Client: The target is an IrrE N-terminal-like domain-containing protein from Bradyrhizobium, possibly a single domain of it: MVITDLKRHFLKLCADEEVDVQWCDNPLKALALSGELEFIRTPCITSEIAYAVAMHELGHIKSRNRSTEQIARERAAWDWARRNALKWTPRMEAYAAASLRWYEDQPSEPAGKPDNQ

The starting binder is an antibody Fv: VH: QVQLVQSGAEVKKPGASVKVSCKASGYTDDLVFNHWVRQAPGQGLEWMGTILIVIGSTNYAQKFQGRVSMTRDTSTSTVYMELSSLRYEDTAVYYCARDSDVVEEDDDDLIYQLQVYWGQGTLVTVSS VL: QSVLTQPASVSGSPGQSITISCTGTSSDFGGNSYFSWYQQHPGKAPKLMIYEDSERPSGVSSRFSGSKSGNTASLTISGLQAEDEADYYCFSLGSDFSGVFGGGTKLTVL

Predicted structure:
């Protein structure tokens, strides 16, 4: 698998949608901001999982899900990422499932809110 | 590369608990899965559960649900497996295994391949 | 619980090709389930040989190939060598990251 093809695909989607990108070292600080300026902070795309995280953040912007339930917004973002990814591997799907299970099981100690963190 | 070093062998009585540690060294990434797998003497491999390092989300095999706990400390690159209410049949070698991306440069491209790194195993003996 | 069934043993002569099968219920092999193969020599930790049904990690010989058809995953070893004598396990980690190993197959090189 060519990781640079995944990175190029993500960056092209962001450019087409006028979404600014900031790379970060800490995956838990990944976030997406909608509004006047659309912005994503996400880990550098050096792995298939980092690509899935980046696509998930873009999915928060692109899915336009306005549910008050965080889990519903998370599912919509992962659904969008899955549908729009250049490639969607078993490890990407496993990560999405693990991320959703965290919200279902442990709301008292959140890693962060994906759509605004 | 990634190296996984587990804590040493343990001897426990039935009903006790054991906590095995697994420390990663070398290049590590928190966007990875860590698995715990055991092997009783003369038997096959048995998956116990999986932890996603970055967020600590776990999934346990039904057989161990209620008596296994998997945790991690990202500041020390260490994962832990605790098995409680030990029985004689829990005598086994306990392995940690970690998925890792191996990335190779080829001209301007990054080529991805999956590796799974294994610890050396930890013998846990349950005897009276 | 999901079960992955492997033959208890297979054998082959040096230079031959052999295939190890791994058969499960549709819940194990249906839909988006993906399979891995592990090699284990006595007293050693397992080694990943195949992932995502047919992909090889870096450092694994091209003599090892994997495939999936219907409910059966297969590991094929061509050009059999003495060092290939080991136990082989199939493994499935589903999209919810739950997993199961097959019972294992002992390969003997005669």
């Amino acid at each position: 698998m060519v990781i640079t093809d995944l990175k190029r695909h993500f960056l092209k989607l962001c450019a087409d949608e006028e979404v600014d990108v900031q790379w970060c070292d800490n995956p838990l600080k990944a976030l997406a901001l909608s509004g006047e300026l659309e912005f994503i902070r996400t880990p550098c795309i050096t792995s298939e999982i980092a690509y899935a995280v980046a696509m998930h953040e873009l999915g928060h912007i692109k899915s336009r899900n306005r549910s008050t339930e965080q889990i519903a917004r998370e599912r919509a973002a992962w659904d969008w990422a899955r549908r729009n990814a250049l490639k969607w591997t078993p490890r990407m799907e496993a990560y999405a499932a693990a991320s959703l299970r965290w919200y279902e099981d442990q709301p008292s100690e959140p890693a962060g809110k994906p759509d605004n963190q | 590369q990634v190296q996984l070093v587990q804590s040493g062998a343990e001897v426990k009585k039935p009903g006790a608990s054991v906590k095995v540690s697994c420390k990663a060294s070398g290049y590590t990434d928190d966007l990875v899965f860590n698995h715990w797998v055991r092997q009783a003497p003369g038997q096959g491999l048995e998956w116990m559960g999986t932890i996603l390092i970055v967020i600590g989300s776990t999934n346990y095999a039904q057989k161990f649900q209620g008596r296994v706990s998997m945790t991690r400390d990202t500041s020390t690159s260490t994962v832990y497996m605790e098995l409680s209410s030990l029985r004689y049949e829990d005598t086994a070698v306990y392995y940690c295994a970690r998925d890792s991306d191996v990335v190779e440069e080829d001209d301007d491209d990054l080529i991805y391949q999956l590796q799974v790194y294994w610890g050396q195993g930890t013998l846990v003996t349950v005897s009276s | 619980q999901s079960v992955l069934t492997q033959p208890a043993s297979v054998s082959g002569s040096p230079g031959q090709s052999i295939t190890i099968s791994c058969t499960g219920t549709s819940s194990d092999f249906g839909g988006n389930s993906y399979f891995s193969w592990y090699q284990q020599h006595p007293g050693k930790a397992p080694k990943l040989m195949i992932y995502e049904d047919s992909e090889r990690p870096s450092g694994v010989s091209s003599r090892f190939s994997g495939s999936k058809s219907g409910n059966t995953a297969s590991l094929t070893i061509s050009g059999l060598q003495a060092e290939d004598e080991a136990d082989y396990y199939c493994f499935s980690l589903g999209s919810d990251f739950s997993g199961v190993f097959g019972g294992g197959t002992k390969l003997t090189v005669l």

Where do they meet?

Consultant: Structures and outcomes here are all computed, with nothing measured. H: and L: mark the binder's heavy and light chains, and target residues have no prefix. Numbering is sequential along each chain, following no antibody scheme.

The binder's H:Leu31, H:Phe33, H:Leu52, H:Val54 and H:Ile55 cover a largely hydrophobic helical surface that includes Pro27, Leu28, Ala94, Tyr95, Ala98 and Trp102. The acidic CDR-H3 forms salt bridges with Arg91 and pairs its backbone with the target's N-terminus. The light chain touches Pro90.

Client: If the first step is H:V103G, does binding suffer?

Consultant: No, predicted binding actually improves. This CDR-H3 valine only grazes Thr46, and glycine has no steady target contact, while L:Phe97 gains one with Ala97. A smaller, more flexible residue may let the binder settle better, though the local contacts do not establish that. The replacement enters the working design.

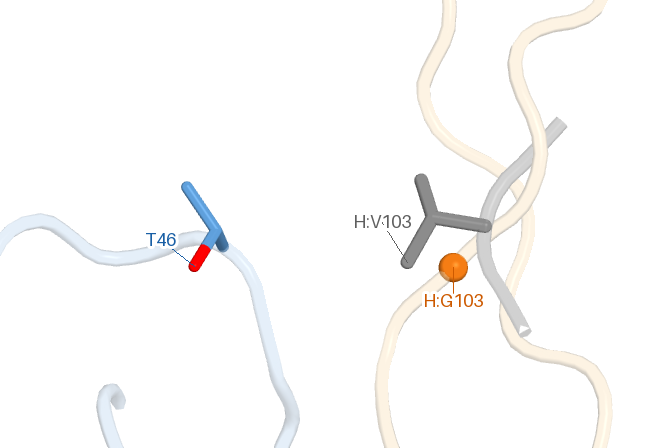
H:V103G beside Thr46, with the old side chain in gray, the new residue in orange and target residues in blue. These views use one predicted model apiece and draw its polar contacts as dashes; the text follows the consensus of the predictions, so the two can differ.

Client: Does H:D101P bind any differently from the working design?

Consultant: No, essentially no differently in the predictions. The CDR-H3 aspartate touches Ser47 and forms a salt bridge with Arg91, whereas proline just brushes Ser47. The bridge may be dispensable because H:Asp99 also pairs with Arg91. Aspartate stays.

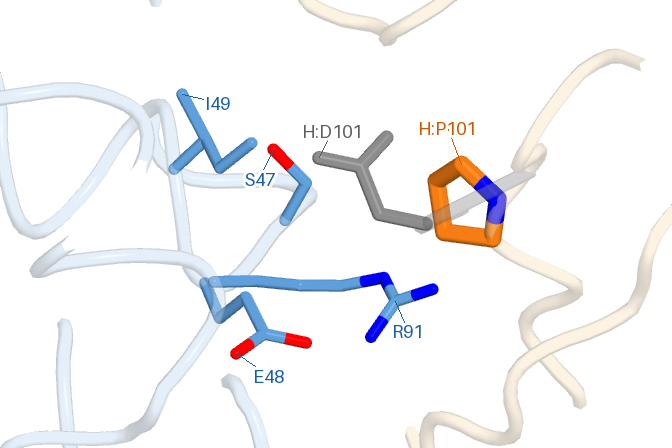
H:D101P near Ser47, Glu48 and Arg91.

Client: What does H:S57A do to affinity?

Consultant: It has no discernible computed effect. This CDR-H2 serine lies against Ala98 and hydrogen-bonds to its backbone. Alanine keeps the contact without the bond, suggesting that the hydroxyl adds little overall. Serine remains.

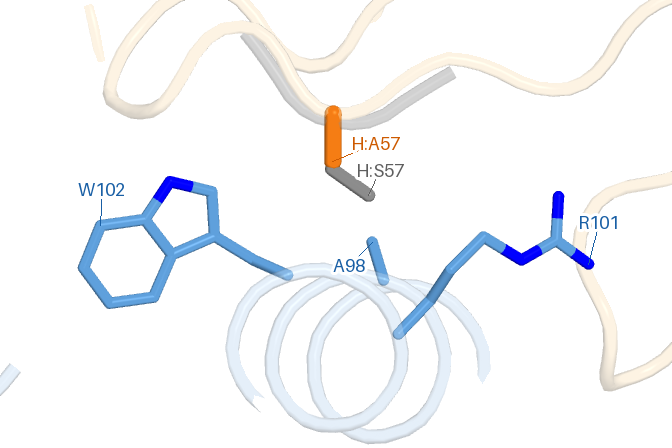
H:S57A with Ala98, Arg101 and Trp102.

Client: Would binding suffer with H:Y112W?

Consultant: No, it is expected to hold steady. In CDR-H3, tyrosine contacts Met1, Ile3 and Glu48, hydrogen-bonding to the last. Tryptophan retains the Ile3 contact and a backbone bond to Met1, but bonds to the Thr46 backbone in place of Glu48, and H:Asp101 loses touch with Ser47. It looks like an even trade and is not carried forward.

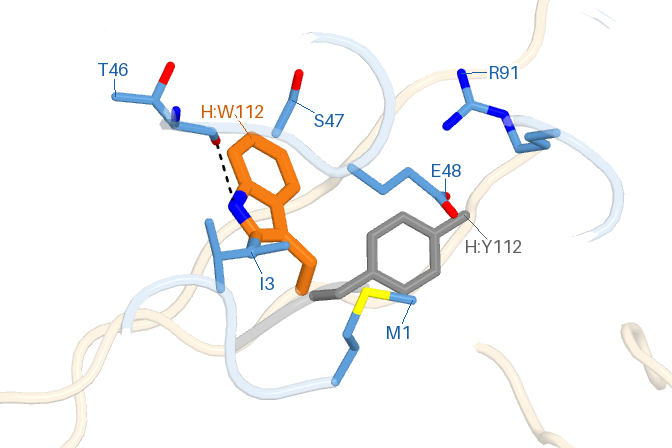
H:Y112W among Met1, Ile3, Thr46 and Glu48.

Client: Does H:S57M make any difference to binding?

Consultant: Essentially none is predicted. Methionine gives up serine's hydrogen bond but reaches beyond Ala98 to Arg101 and Trp102. Elsewhere, H:Asp101 gains contact with Glu48, while H:Leu52 loses Ala98, L:Phe97 loses Ala97 and H:Asn59 loses its bond to Arg101. The extra reach may be offset by disturbing its neighbors, and the working design is unchanged.

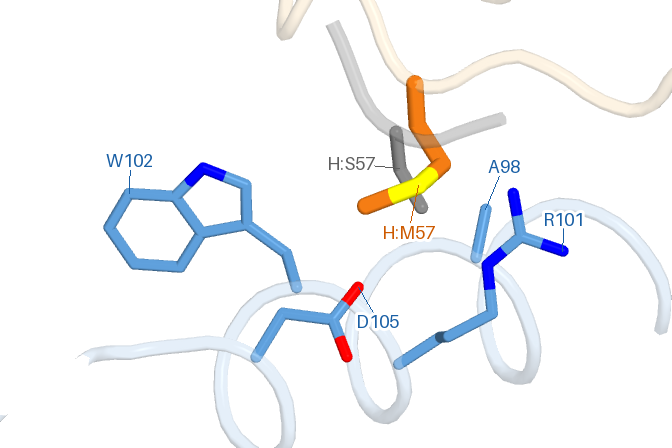
H:S57M alongside Ala98, Arg101 and Trp102.

Client: Evaluate the effect of H:I55N + H:N59D + H:D99N on affinity.

Consultant: Predicted affinity falls sharply. Beforehand, H:Ile55 rests against Trp102, H:Asn59 hydrogen-bonds to Arg101, and H:Asp99 pairs with Arg91. Afterward, the binder cannot be placed reliably. Making a hydrophobic contact polar and neutralizing a salt bridge are both plausible costs, but this step cannot separate the three replacements. None is kept.

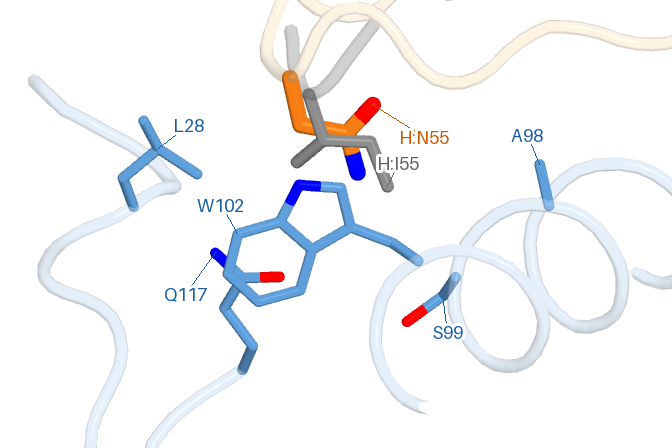
H:I55N with Leu28, Ser99 and Trp102.

Client: If H:F33L is made, does binding suffer?

Consultant: Yes, modelled binding suffers badly. The CDR-H1 phenylalanine spans Ala94, Tyr95 and Ala98 along one helix face, and with leucine no trustworthy bound arrangement emerges. Since leucine is also hydrophobic, the ring's size and flat shape probably matter. Phenylalanine stays.

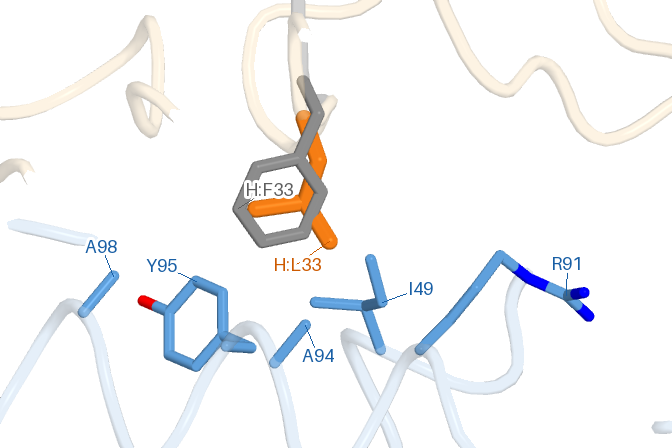
H:F33L facing Ala94, Tyr95 and Ala98.

Client: Would H:T58N leave the Fv binding any differently?

Consultant: No, the prediction is about the same. The CDR-H2 threonine hydrogen-bonds to Arg101 through its backbone, while asparagine makes only glancing contact. That bond appears to contribute little, and threonine is retained.

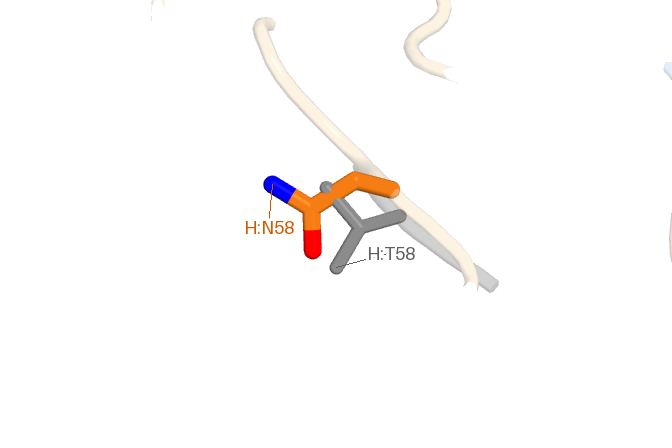
H:T58N, with no target residue close enough to be drawn.

Client: How does H:L52K affect affinity?

Consultant: Computed affinity drops a long way. This CDR-H2 leucine sits against Tyr95 and Ala98, and the lysine variant has no dependable placement on the target. A likely reason is the cost of stripping water from a charged group in a hydrophobic patch. Leucine stays.

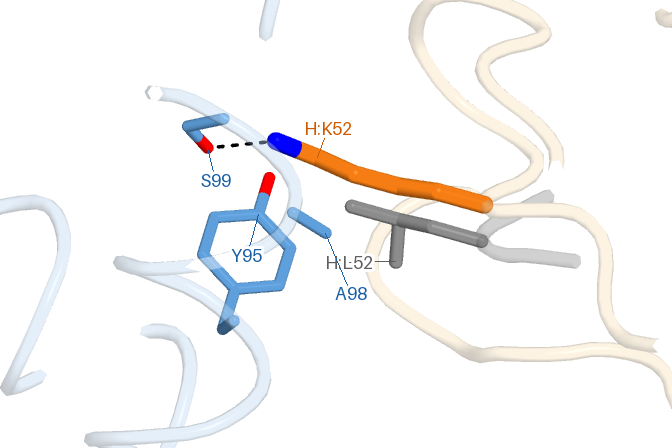
H:L52K next to Tyr95, Ala98 and Ser99.

Client: Does binding suffer with H:N59Q?

Consultant: No, it holds steady in the predictions. At the end of CDR-H2, asparagine both lies against Arg101 and hydrogen-bonds to it. Glutamine offers the same amide on a longer arm and preserves the bond, which may be enough. The working design keeps asparagine.

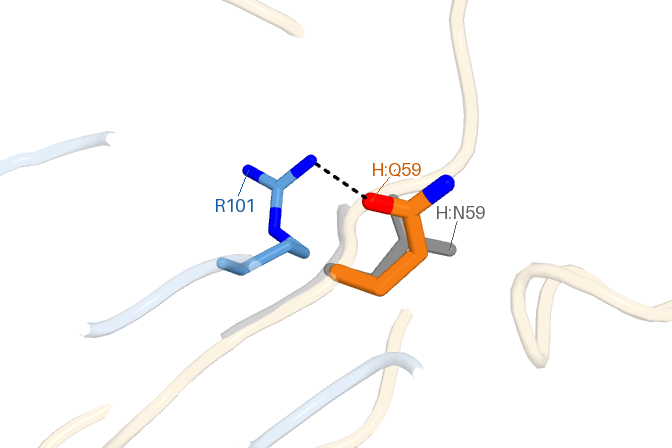
H:N59Q beside Arg101.

Client: And does H:N59V bind any differently?

Consultant: Yes, it is predicted to bind more weakly. Valine's side chain cannot hydrogen-bond and scarcely reaches Arg101, and L:Phe97 loses contact with Ala98. Taken with glutamine, this suggests that an amide suits the spot better than a branched hydrocarbon. The replacement is dropped.

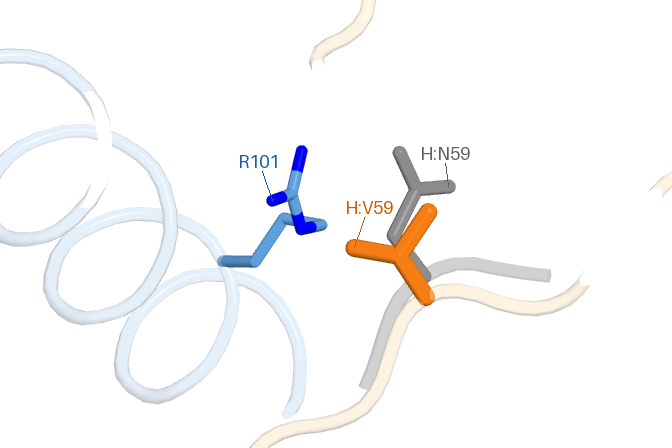
H:N59V beside Arg101.

Client: Evaluate H:I55F for its effect on affinity.

Consultant: Predicted affinity increases greatly. Where isoleucine meets just Trp102, phenylalanine extends from CDR-H2 to Leu28, Ser99, Trp102 and Gln117. The larger ring seems to fill the space between helices more completely.

Elsewhere, H:Gly103 gains a backbone hydrogen bond with Thr46, H:Asp99 fits more closely against Arg91, and L:Ser95 meets Glu93. The gain comes despite losing the H:Asn59 bond to Arg101 and the contacts of H:Asp101 with Ser47 and L:Phe97 with Ala94. H:Phe55 joins the working design.

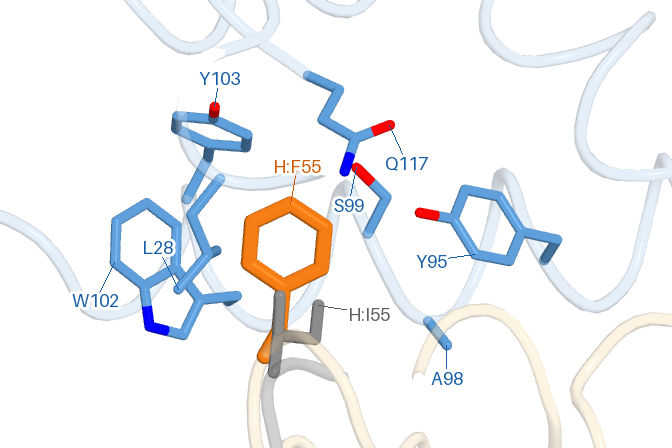
H:I55F among Leu28, Ser99, Trp102 and Gln117.

Client: If H:Y112D is made, does binding suffer?

Consultant: No, modelled binding improves. Aspartate keeps tyrosine's backbone bond to Met1 and its contacts with Met1 and Ile3, and adds a salt bridge to Arg91. L:Glu52 also pairs with Arg91, while H:Asp99 lets go of it. The new carboxylate lies near the like-charged Glu48, but H:Asp101 no longer does. The rearranged charges seem favorable on balance, and the replacement is carried forward.

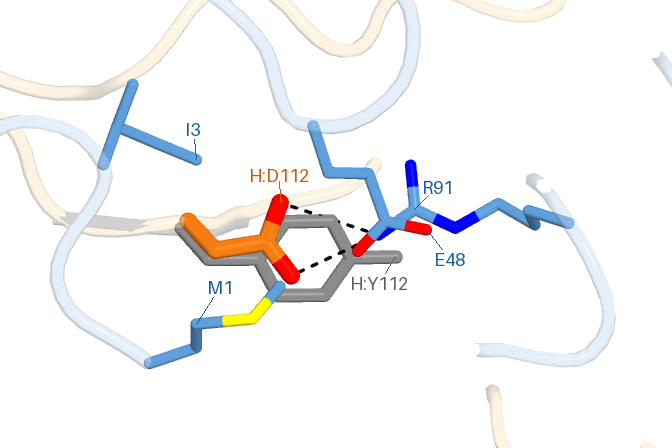
H:Y112D with Met1, Ile3, Glu48 and Arg91.

Client: Does L:Y34D + L:L93F + L:S95G bind any differently from the working design?

Consultant: Yes, more strongly, by prediction. In CDR-L1, aspartate keeps tyrosine's contact with Pro90 but not with Arg91. In CDR-L3, phenylalanine rests against Ala94, which leucine only skims, and glycine trades serine's Glu93 contact for a backbone hydrogen bond with Ala94.

The heavy chain adjusts too: H:Leu31 gains Ile49, H:Ser57 shifts from Trp102 to Ala98, H:Asp99 recovers its bridge to Arg91, and H:Asp112 releases Met1. A closer fit around Ala94 may explain the gain, though no single replacement can take the credit. All three are kept.

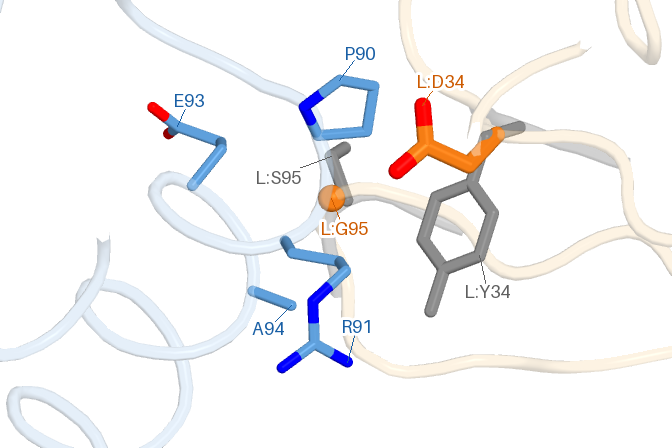
L:S95G and L:Y34D near Pro90, Arg91, Glu93 and Ala94.

Client: What is the effect of H:D108Y + L:G31P + L:F93Y on affinity?

Consultant: Computed affinity decreases. Before and after, H:108 in CDR-H3 hardly reaches Thr4, L:31 in CDR-L1 brushes Pro90, and the L:93 ring lies on Ala94, so the contacts do not explain the loss. Proline might strain its loop, or the added hydroxyl at L:93 might fit poorly, but these are guesses. The step is set aside.

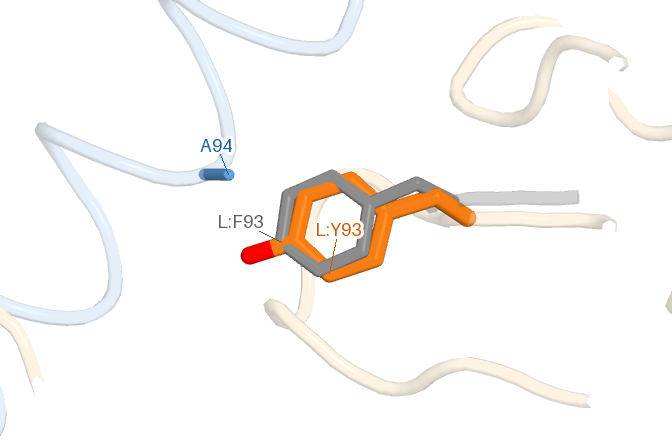
L:F93Y against Ala94.

Client: Would H:D109E hurt binding?

Consultant: No, it is expected to hold steady. The CDR-H3 aspartate is only loosely in touch with Val2, Thr4 and Arg8. Glutamate keeps the charge and settles against Val2, apparently too small a change to matter. Aspartate stays.

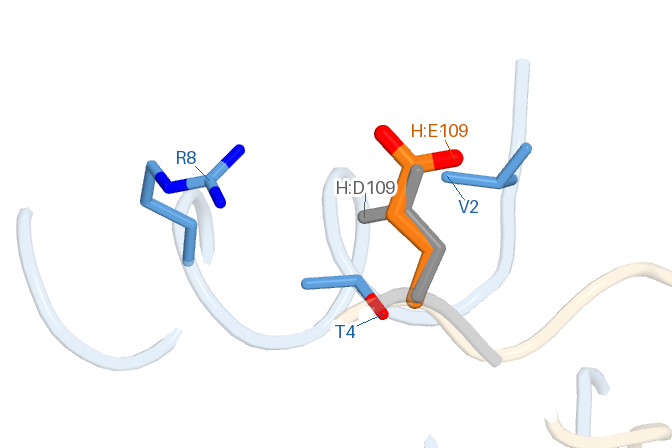
H:D109E near Val2, Thr4 and Arg8.

Client: Which design comes out best overall?

Consultant: The one carrying H:I55F + H:V103G + H:Y112D + L:Y34D + L:L93F + L:S95G. Its interface is modelled with confidence, and its predicted binding is far better than at the start.

Its sequence is: VH: QVQLVQSGAEVKKPGASVKVSCKASGYTDDLVFNHWVRQAPGQGLEWMGTILIVFGSTNYAQKFQGRVSMTRDTSTSTVYMELSSLRYEDTAVYYCARDSDVGEEDDDDLIDQLQVYWGQGTLVTVSS VL: QSVLTQPASVSGSPGQSITISCTGTSSDFGGNSDFSWYQQHPGKAPKLMIYEDSERPSGVSSRFSGSKSGNTASLTISGLQAEDEADYYCFSFGGDFSGVFGGGTKLTVL

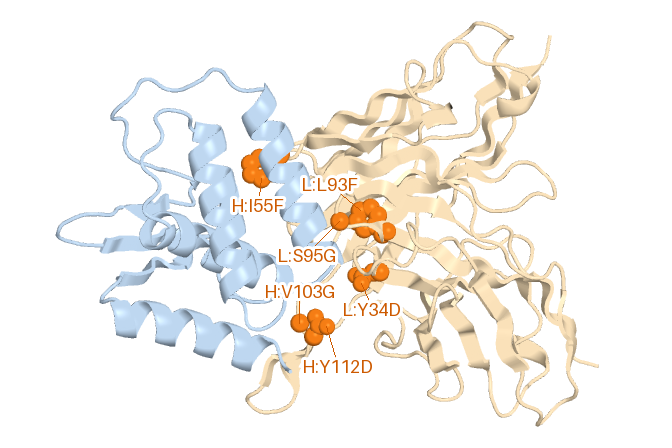
The whole final complex, with the target pale blue, the binder pale orange and the side chains that differ from the start as orange spheres.

Client: So what does this target want from a binder?

Consultant: Above all, the predictions favor close hydrophobic cover of the helix face bearing Ala94, Tyr95, Ala98 and Trp102, along with neighboring Pro27 and Leu28. That means aromatic rings at H:33 and H:55 and a nonpolar side chain at H:52. H:Leu31 and H:Val54 complete the patch, though neither is varied here. On the light chain, L:Asp34, L:Phe93 and L:Gly95 are favored as a group around Pro90 and Ala94.

In CDR-H3, they favor glycine at H:103, whose backbone ends up bonded to Thr46, and acidic side chains facing the target's basic residues. In the final model, H:Asp99 and H:Asp101 pair with Arg91, H:Asp112 pairs with Lys87, and H:Leu110 and H:Ile111 hold the N-terminal segment. An amide suits H:59 near Arg101, although its hydrogen bond is not essential, while H:57, H:58, H:101 and H:109 tolerate the replacements tried without benefiting.

The predictions argue against lysine at H:52, exchanging the H:33 ring for leucine, and valine at H:59. They also disfavor H:I55N + H:N59D + H:D99N and H:D108Y + L:G31P + L:F93Y, each judged only as a combination.